# Reshaping a minibinder for a Curtissbacteria RNA-binding protein

A leucine juts from a helix of the target, an RNA-binding protein from Candidatus Curtissbacteria, amid a mix of nonpolar and charged side chains.

Target sequence: MFTQVGDLIKTLPKRSKTPDAIVALHVRRAFFDSLKKVCGDLPESVLKTARPTSFKKGVLTVKSPGLMSSELQMRAGGLMRDINETLGKKIVRSLRFRSF

Starting 93-residue minibinder: GLSERIIRALRRRIREVDSEDNESLLAIFARHRLKRLEKLVEKLARSLSEELRERLKKLARAFRNLRKHAREKGNERLVRIADAAYRIIRRNQ

Here is the predicted structure of the unmutated complex.
């Protein structure tokens, strides 16, 4: 499974317009893949509490319970690096964690 | 030594958490954070490292976060466990 989203995204900036919704969908998928990898020590039921809610201007916003948001903040650097590695280039410039 | 006493105390707290509701987010994160603290205390006892001290600072914030949520749920036992873990970190900085 190595049709990398990054390969598609790398070719899109040469065009004048890329639908933001398509990019956001690929970022959300990469987030879940990276979450399983970086936070694999946590149960799947806990991982499912993290919800990517928006991706705008390089900022990926993730909403989760406060205990999980705190955990993600501790791991944010590794998580962001793995997301961008999955995407094939630096698409996500920062992570924002919001609690519910 | 001192680190062995701290590690035994952390293992007792982990067992206390395991007797709680194992499926709650409070119990899951209490257990994980206590196990991480145990590993960091073992590493700190072997070497002095600025990286380890930064990890302990982050973990201290995590235990204050745990204490907050435990208090919101009325779980005074986990409040006390989180406070004890926080004090252990403060002594090893």
């Amino acid at each position: 499974m190595f049709t990398q989203v990054g390969d598609l995204i790398k070719t899109l900036p040469k065009r004048s317009k890329t639908p933001d919704a398509i990019v956001a969908l690929h970022v959300r998928r990469a987030f879940f893949d990276s979450l399983k990898k970086v936070c694999g020590d946590l149960p799947e039921s806990v991982l499912k509490t993290a919800r990517p809610t928006s991706f705008k201007k390089g900022v990926l916003t993730v909403k989760s319970p406060g205990l999980m948001s705190s955990e993600l903040q501790m791991r944010a650097g590794g998580l962001m690096r793995d997301i961008n590695e999955t995407l094939g280039k630096k698409i996500v410039r920062s992570l924002r964690f919001r609690s519910f | 030594g001192l680190s062995e006493r701290i590690i035994r105390a952390l293992r007792r707290r982990i067992r206390e958490v395991d007797s709680e509701d194992n499926e709650s987010l409070l119990a899951i994160f209490a257990r994980h954070r206590l196990k991480r603290l145990e590993k960091l205390v073992e590493k700190l006892a072997r070497s002095l490292s600025e990286e380890l001290r930064e990890r302990l600072k982050k973990l201290a914030r995590a235990f204050r976060n745990l204490r907050k949520h435990a208090r919101e749920k009325g779980n005074e036992r986990l409040v006390r466990i989180a406070d004890a873990a926080y004090r252990i970190i403060r002594r090893n900085q």

That leucine is Leu67. The binder's second helix lies across it and target Leu42, Pro43, Val46 and Glu71, while the third meets target Gly66, Ser70 and Met74.

Structures and outcomes are computed rather than measured, with each substitution's effect inferred from how a model rates the predicted interface. Substitutions are always in the binder, and the parent is the best design so far.

## Design 1

What does p.Phe29Met/p.Arg33Phe/p.Ala62Arg do to the starting design?

Predicted affinity increases, and all three substitutions are kept. On helix 2, Met29 retains most of phenylalanine's packing, while Phe33 gives up arginine's salt bridge to target Glu71 and hydrogen bond to the Leu67 backbone. On helix 3, Arg62 reaches farther than alanine, pairing with Glu71 and packing against target Met74. Moving the salt bridge may help, though no substitution is isolated.

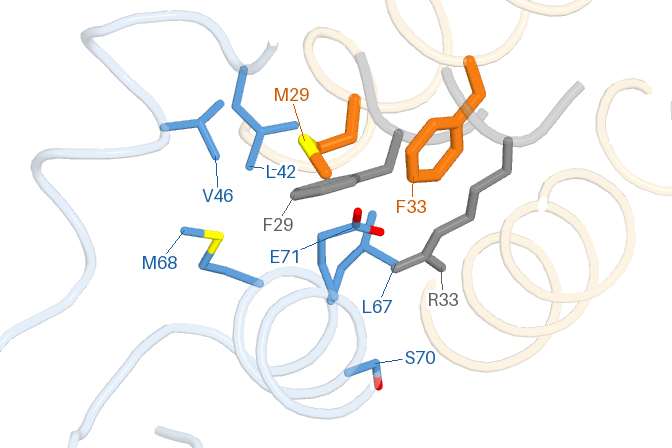
Substitutions p.Phe29Met/p.Arg33Phe near target Leu67 and Glu71, with old side chains gray, new ones orange and target residues blue. The close-ups each come from a single predicted structure, whose polar contacts are dashed; the text counts only contacts that most of the models share.

## Design 2

How does p.Leu2Ile/p.His69Tyr compare?

It scores about level with the parent, which stays. Position 2 makes no lasting target contact. Tyr69 covers target Gly66 and Leu67 as histidine does, but here lacks its hydrogen bonds to Ser70 and the Gly66 backbone.

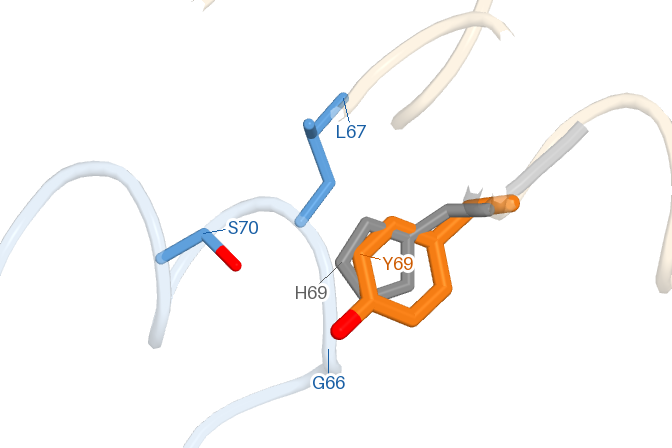
Substitution p.His69Tyr beside target Gly66, Leu67 and Ser70.

## Design 3

What follows from p.Leu26His/p.Ile28Ala?

Predicted affinity decreases, so neither is kept. His26 sets a more polar group against target Leu67, and Ala28 still reaches target Pro43 but loses Val46. Either could weaken the nonpolar packing.

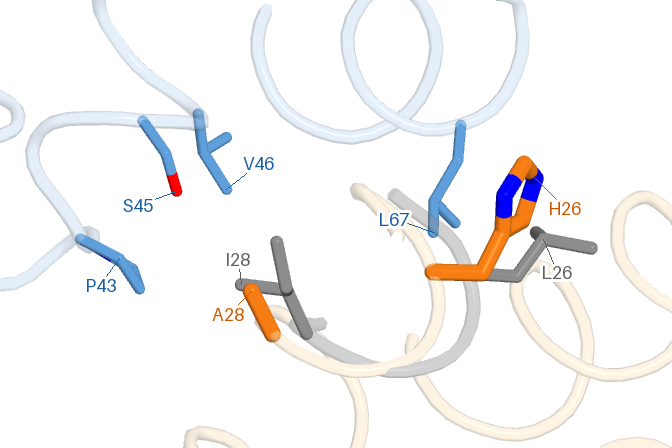
Substitutions p.Leu26His/p.Ile28Ala near target Pro43, Val46 and Leu67.

## Design 4

Where does p.Arg61Glu/p.Leu66Pro land?

It scores far below the parent and is dropped. In the parent, Arg61 rests on target Met74 and Leu66 grazes Leu67, but the variant cannot be placed reliably. Proline may disrupt helix 3, and the charge reversal could contribute.

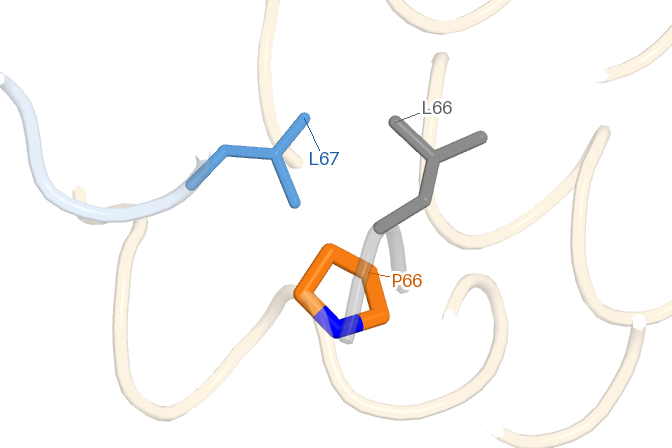
Substitution p.Leu66Pro near target Leu67, overlaid on the parent's pose.

## Design 5

What is the effect of p.Leu10Ala/p.Arg61Ile/p.His69Tyr?

Predicted affinity increases greatly, making this the parent. Ile61 replaces a charged side chain against target Met74 with a nonpolar one, plausibly a better match. Tyr69 this time preserves histidine's hydrogen bonds, and position 10 lies off the interface. Tyrosine brings no evident gain in design 2, which points toward the other substitutions or the combination.

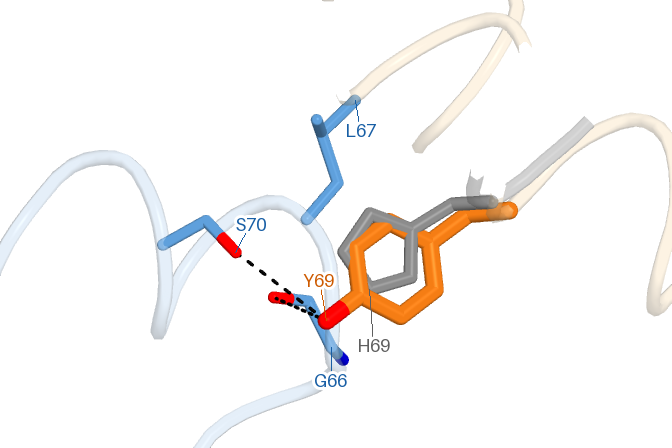
Substitution p.His69Tyr with target Gly66, Leu67 and Ser70.

## Design 6

How does p.Asn75Lys fare?

It scores above the parent and is carried forward. Neither side chain at this binder loop position contacts the target steadily, so the contacts leave the gain unexplained.

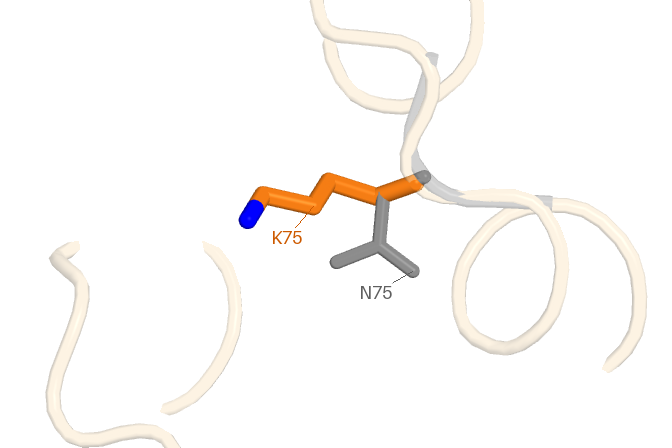
Substitution p.Asn75Lys, with no target residue near enough to draw.

## Design 7

What happens with p.Asn65Gly/p.Tyr69Trp?

Predicted affinity decreases sharply, and the parent stands. Gly65 loses asparagine's packing against target Ser70, while Trp69 still covers Gly66 and Leu67 but lacks tyrosine's hydrogen bond to Ser70. Letting go of that serine may be costly, and glycine may also loosen helix 3.

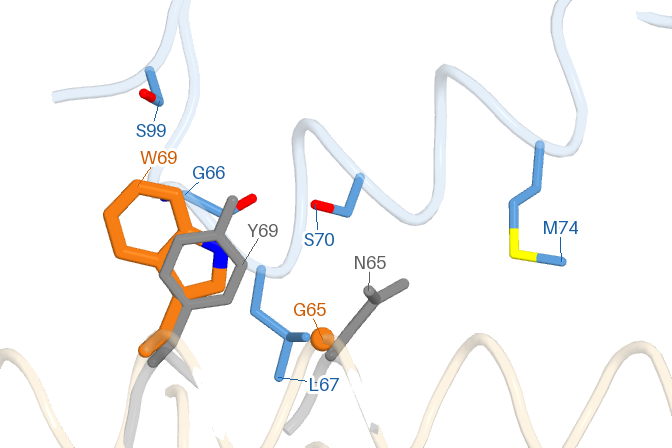
Substitutions p.Asn65Gly/p.Tyr69Trp near target Gly66, Leu67 and Ser70.

## Design 8

What does p.Leu66Phe do?

The design scores far below the parent and is discarded. Phe66 presses against target Leu67, which leucine only brushes, but binder Leu26 loses Leu67 and Met29 loses target Glu71. The ring probably crowds helix 2 out of position.

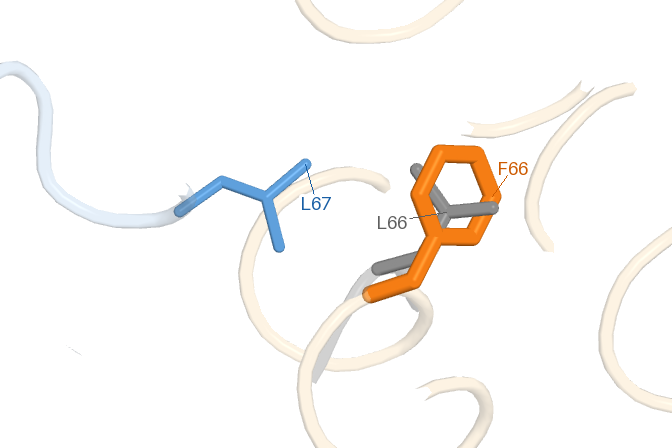
Substitution p.Leu66Phe beside target Leu67.

## Design 9

How does the prediction respond to p.Arg36Asn/p.Lys73Ala?

Predicted affinity increases, and both substitutions join the parent. Binder Arg36 sits near target Arg75, so neutral Asn36 may relieve repulsion despite making no steady contact. Position 73 is off the interface before and after, but its share cannot be separated.

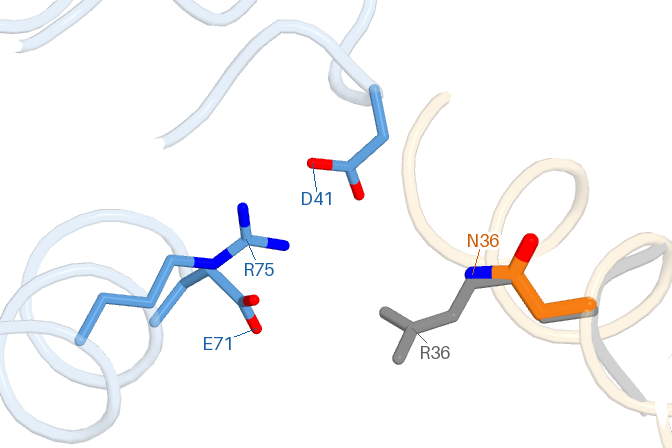
Substitution p.Arg36Asn near target Asp41, Glu71 and Arg75.

## Design 10

Where does p.Leu25Val/p.Phe33Glu stand?

It scores far below the parent and is not kept. With no dependable model of the complex, the causes are conjecture: shorter Val25 may lose leucine's reach to target Val46 and Pro65, and Glu33 may repel target Glu71.

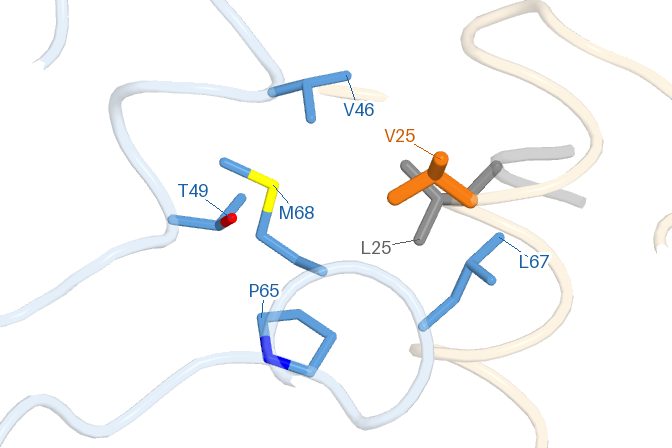
Substitution p.Leu25Val near target Val46 and Pro65.

## Design 11

What comes of p.Ile28Val?

Predicted affinity is essentially unchanged, and Ile28 stays. Valine is one carbon smaller yet still meets target Pro43 and Val46. Alanine loses Val46 in design 3, suggesting that this position needs enough bulk to span both.

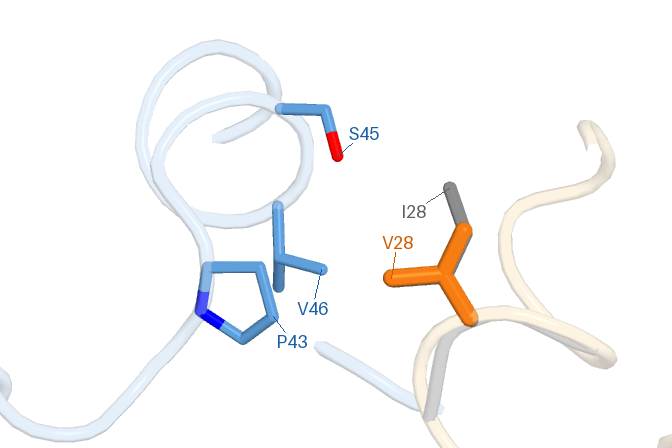
Substitution p.Ile28Val beside target Pro43, Ser45 and Val46.

## Design 12

How does p.Ile61Met/p.Arg62Tyr/p.Leu66Phe perform?

Predicted affinity decreases steeply, and the set is dropped. Its placement on the target is uncertain. Tyr62 cannot reproduce arginine's salt bridge to target Glu71, and Phe66 is already unfavorable alone. The effect of Met61, replacing isoleucine against target Met74, is unresolved.

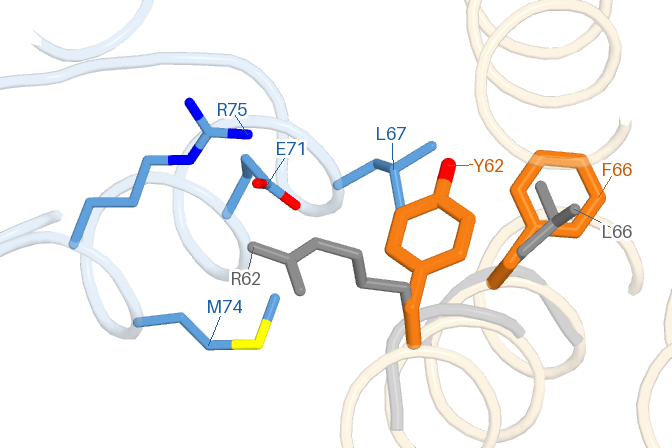
Substitutions p.Arg62Tyr/p.Leu66Phe near target Leu67, Glu71 and Met74.

## Design 13

What results from p.His32Thr/p.Asn36Gln?

The design roughly ties with the parent, which is retained. Thr32 trades histidine's contacts with target Asp41 and Leu42 for Pro43, and binder Ile28 loses Val46. Meanwhile, Gln36 hydrogen-bonds to Asp41 and binder Arg62 gains a salt bridge to it, so gains and losses may cancel.

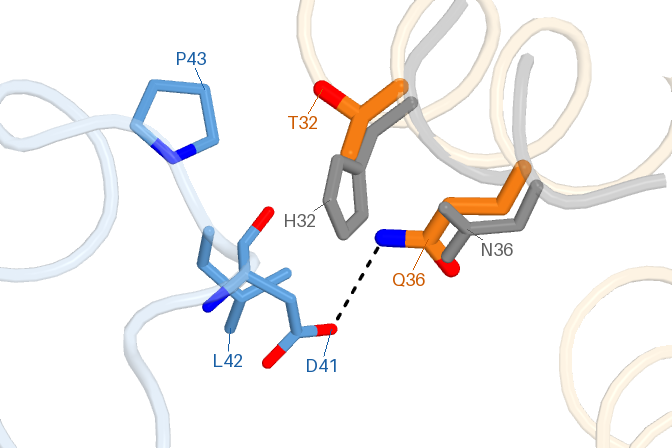
Substitutions p.His32Thr/p.Asn36Gln beside target Asp41, Leu42 and Pro43.

## Design 14

How does p.Leu26Asp/p.Phe33Leu/p.Asn65Gln compare?

It scores far below the parent and is set aside. Charged Asp26 nearly loses target Leu67, a nonpolar partner better suited to leucine, and Leu33 lacks even phenylalanine's faint contacts. Gln65 gains a hydrogen bond to target Ser70, but binder Met29 and His32 release Glu71 and Asp41 respectively, suggesting a poorer fit along helix 2.

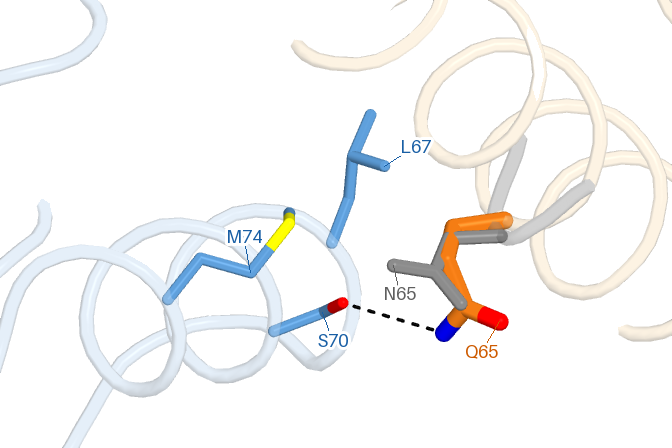
Substitution p.Asn65Gln near target Leu67, Ser70 and Met74.

## Design 15

What does p.Phe33Arg/p.Asn65Gln/p.Tyr69Gln bring?

A large decrease in predicted affinity leaves the parent in place. No reliable arrangement emerges. Gln69 removes the ring covering target Gly66 and Leu67, Gln65 lengthens the side chain at Ser70, and Arg33 might compete with binder Arg62 for Glu71.

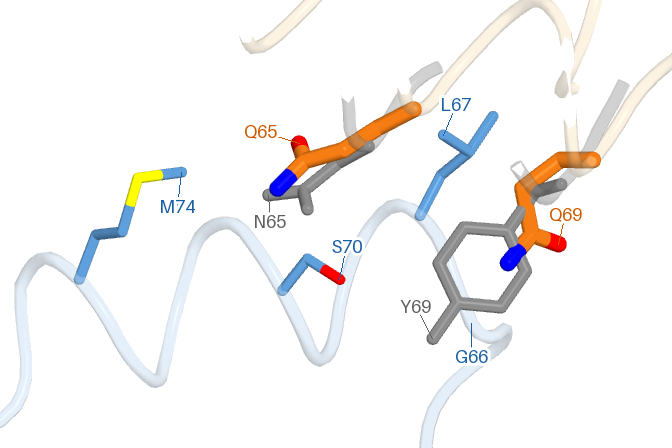
Substitutions p.Asn65Gln/p.Tyr69Gln near target Gly66, Leu67 and Ser70.

## Design 16

How does p.Leu25Glu/p.Ile28Ser/p.Arg62Trp fare?

It scores far below the parent and is discarded. The modelled position is unreliable, but polar residues at 25 and 28 probably suit target Pro43, Val46 and Pro65 poorly. Trp62 also removes the charge that pairs with Glu71.

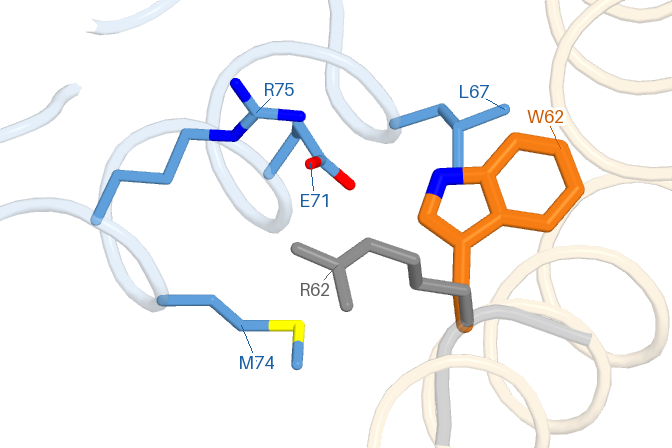
Substitution p.Arg62Trp near target Glu71 and Met74, overlaid on the parent's pose.

## Design 17

What is the effect of p.Arg62Val?

Predicted affinity decreases greatly, so Arg62 stays. The complex can no longer be modelled with confidence. Short, uncharged valine cannot form the salt bridge to target Glu71 and probably misses Met74. Arginine's contacts apparently outweigh its closeness to positively charged target Arg75.

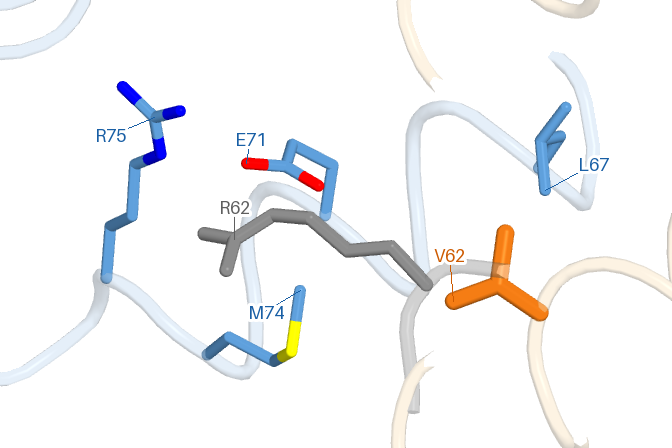
Substitution p.Arg62Val near target Glu71, Met74 and Arg75.

## Design 18

Where does p.Leu25Met/p.Met29Trp/p.Tyr69Leu land?

It scores far below the parent, and nothing is kept. Trp29 adds contact with target Met68, but Met25 only skims the surface and Leu69 loses tyrosine's hydrogen bonds. Binder Leu26, Ile28 and Arg62 also lose packing, perhaps because the bulky tryptophan wedges the surfaces apart.

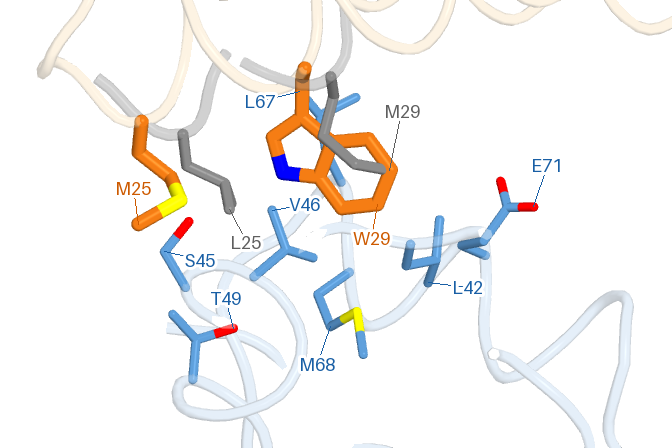
Substitutions p.Leu25Met/p.Met29Trp near target Val46, Leu67 and Met68.

## Design 19

What follows from p.Phe33Gln/p.Asn65Glu/p.Leu66Ile?

Predicted affinity decreases sharply, and the parent holds. Gln33 remains marginal, and Glu65 gains a hydrogen bond to target Ser70 while binder Tyr69 loses its own. Ile66 settles against target Leu67 as binder Leu26 loses it, echoing design 8. The new contacts may displace more useful ones.

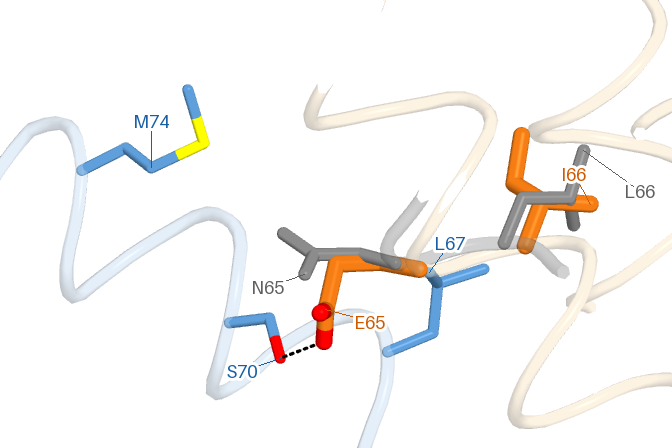
Substitutions p.Asn65Glu/p.Leu66Ile near target Leu67, Ser70 and Met74.

## What the target wants

Design 9 is the best overall, scoring far above the start with a confidently predicted interface. It carries p.Leu10Ala/p.Phe29Met/p.Arg33Phe/p.Arg36Asn/p.Arg61Ile/p.Ala62Arg/p.His69Tyr/p.Lys73Ala/p.Asn75Lys.

Its sequence: GLSERIIRAARRRIREVDSEDNESLLAIMARHFLKNLEKLVEKLARSLSEELRERLKKLAIRFRNLRKYAREAGKERLVRIADAAYRIIRRNQ

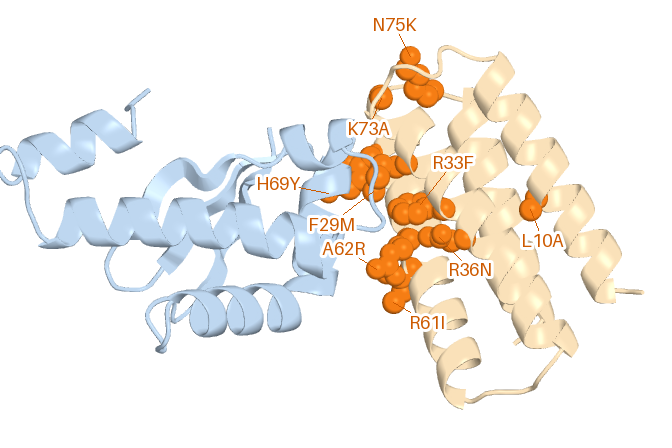
The final complex, with the target pale blue, the binder pale orange and side chains that differ from the start as orange spheres.

On helix 2, the predictions favor medium-sized nonpolar side chains: Leu25, Leu26, Ile28 or Val28, and Met29, covering the target patch around Val46 and Leu67. Positions 32 and 36 accept neutral polar residues near target Asp41.

On helix 3, they most clearly favor Arg62, paired with target Glu71. They also favor nonpolar Ile61 against Met74, Asn65 against Ser70, and a hydrogen-bonding ring such as Tyr69 over Gly66, though these preferences rest on combined substitutions.

The predictions argue against replacing Arg62 or Leu66, putting polar groups on the nonpolar patch, and probably placing helix breakers in helix 3 or positive charge at position 36. They do not reward an added contact that costs the existing packing around target Leu67.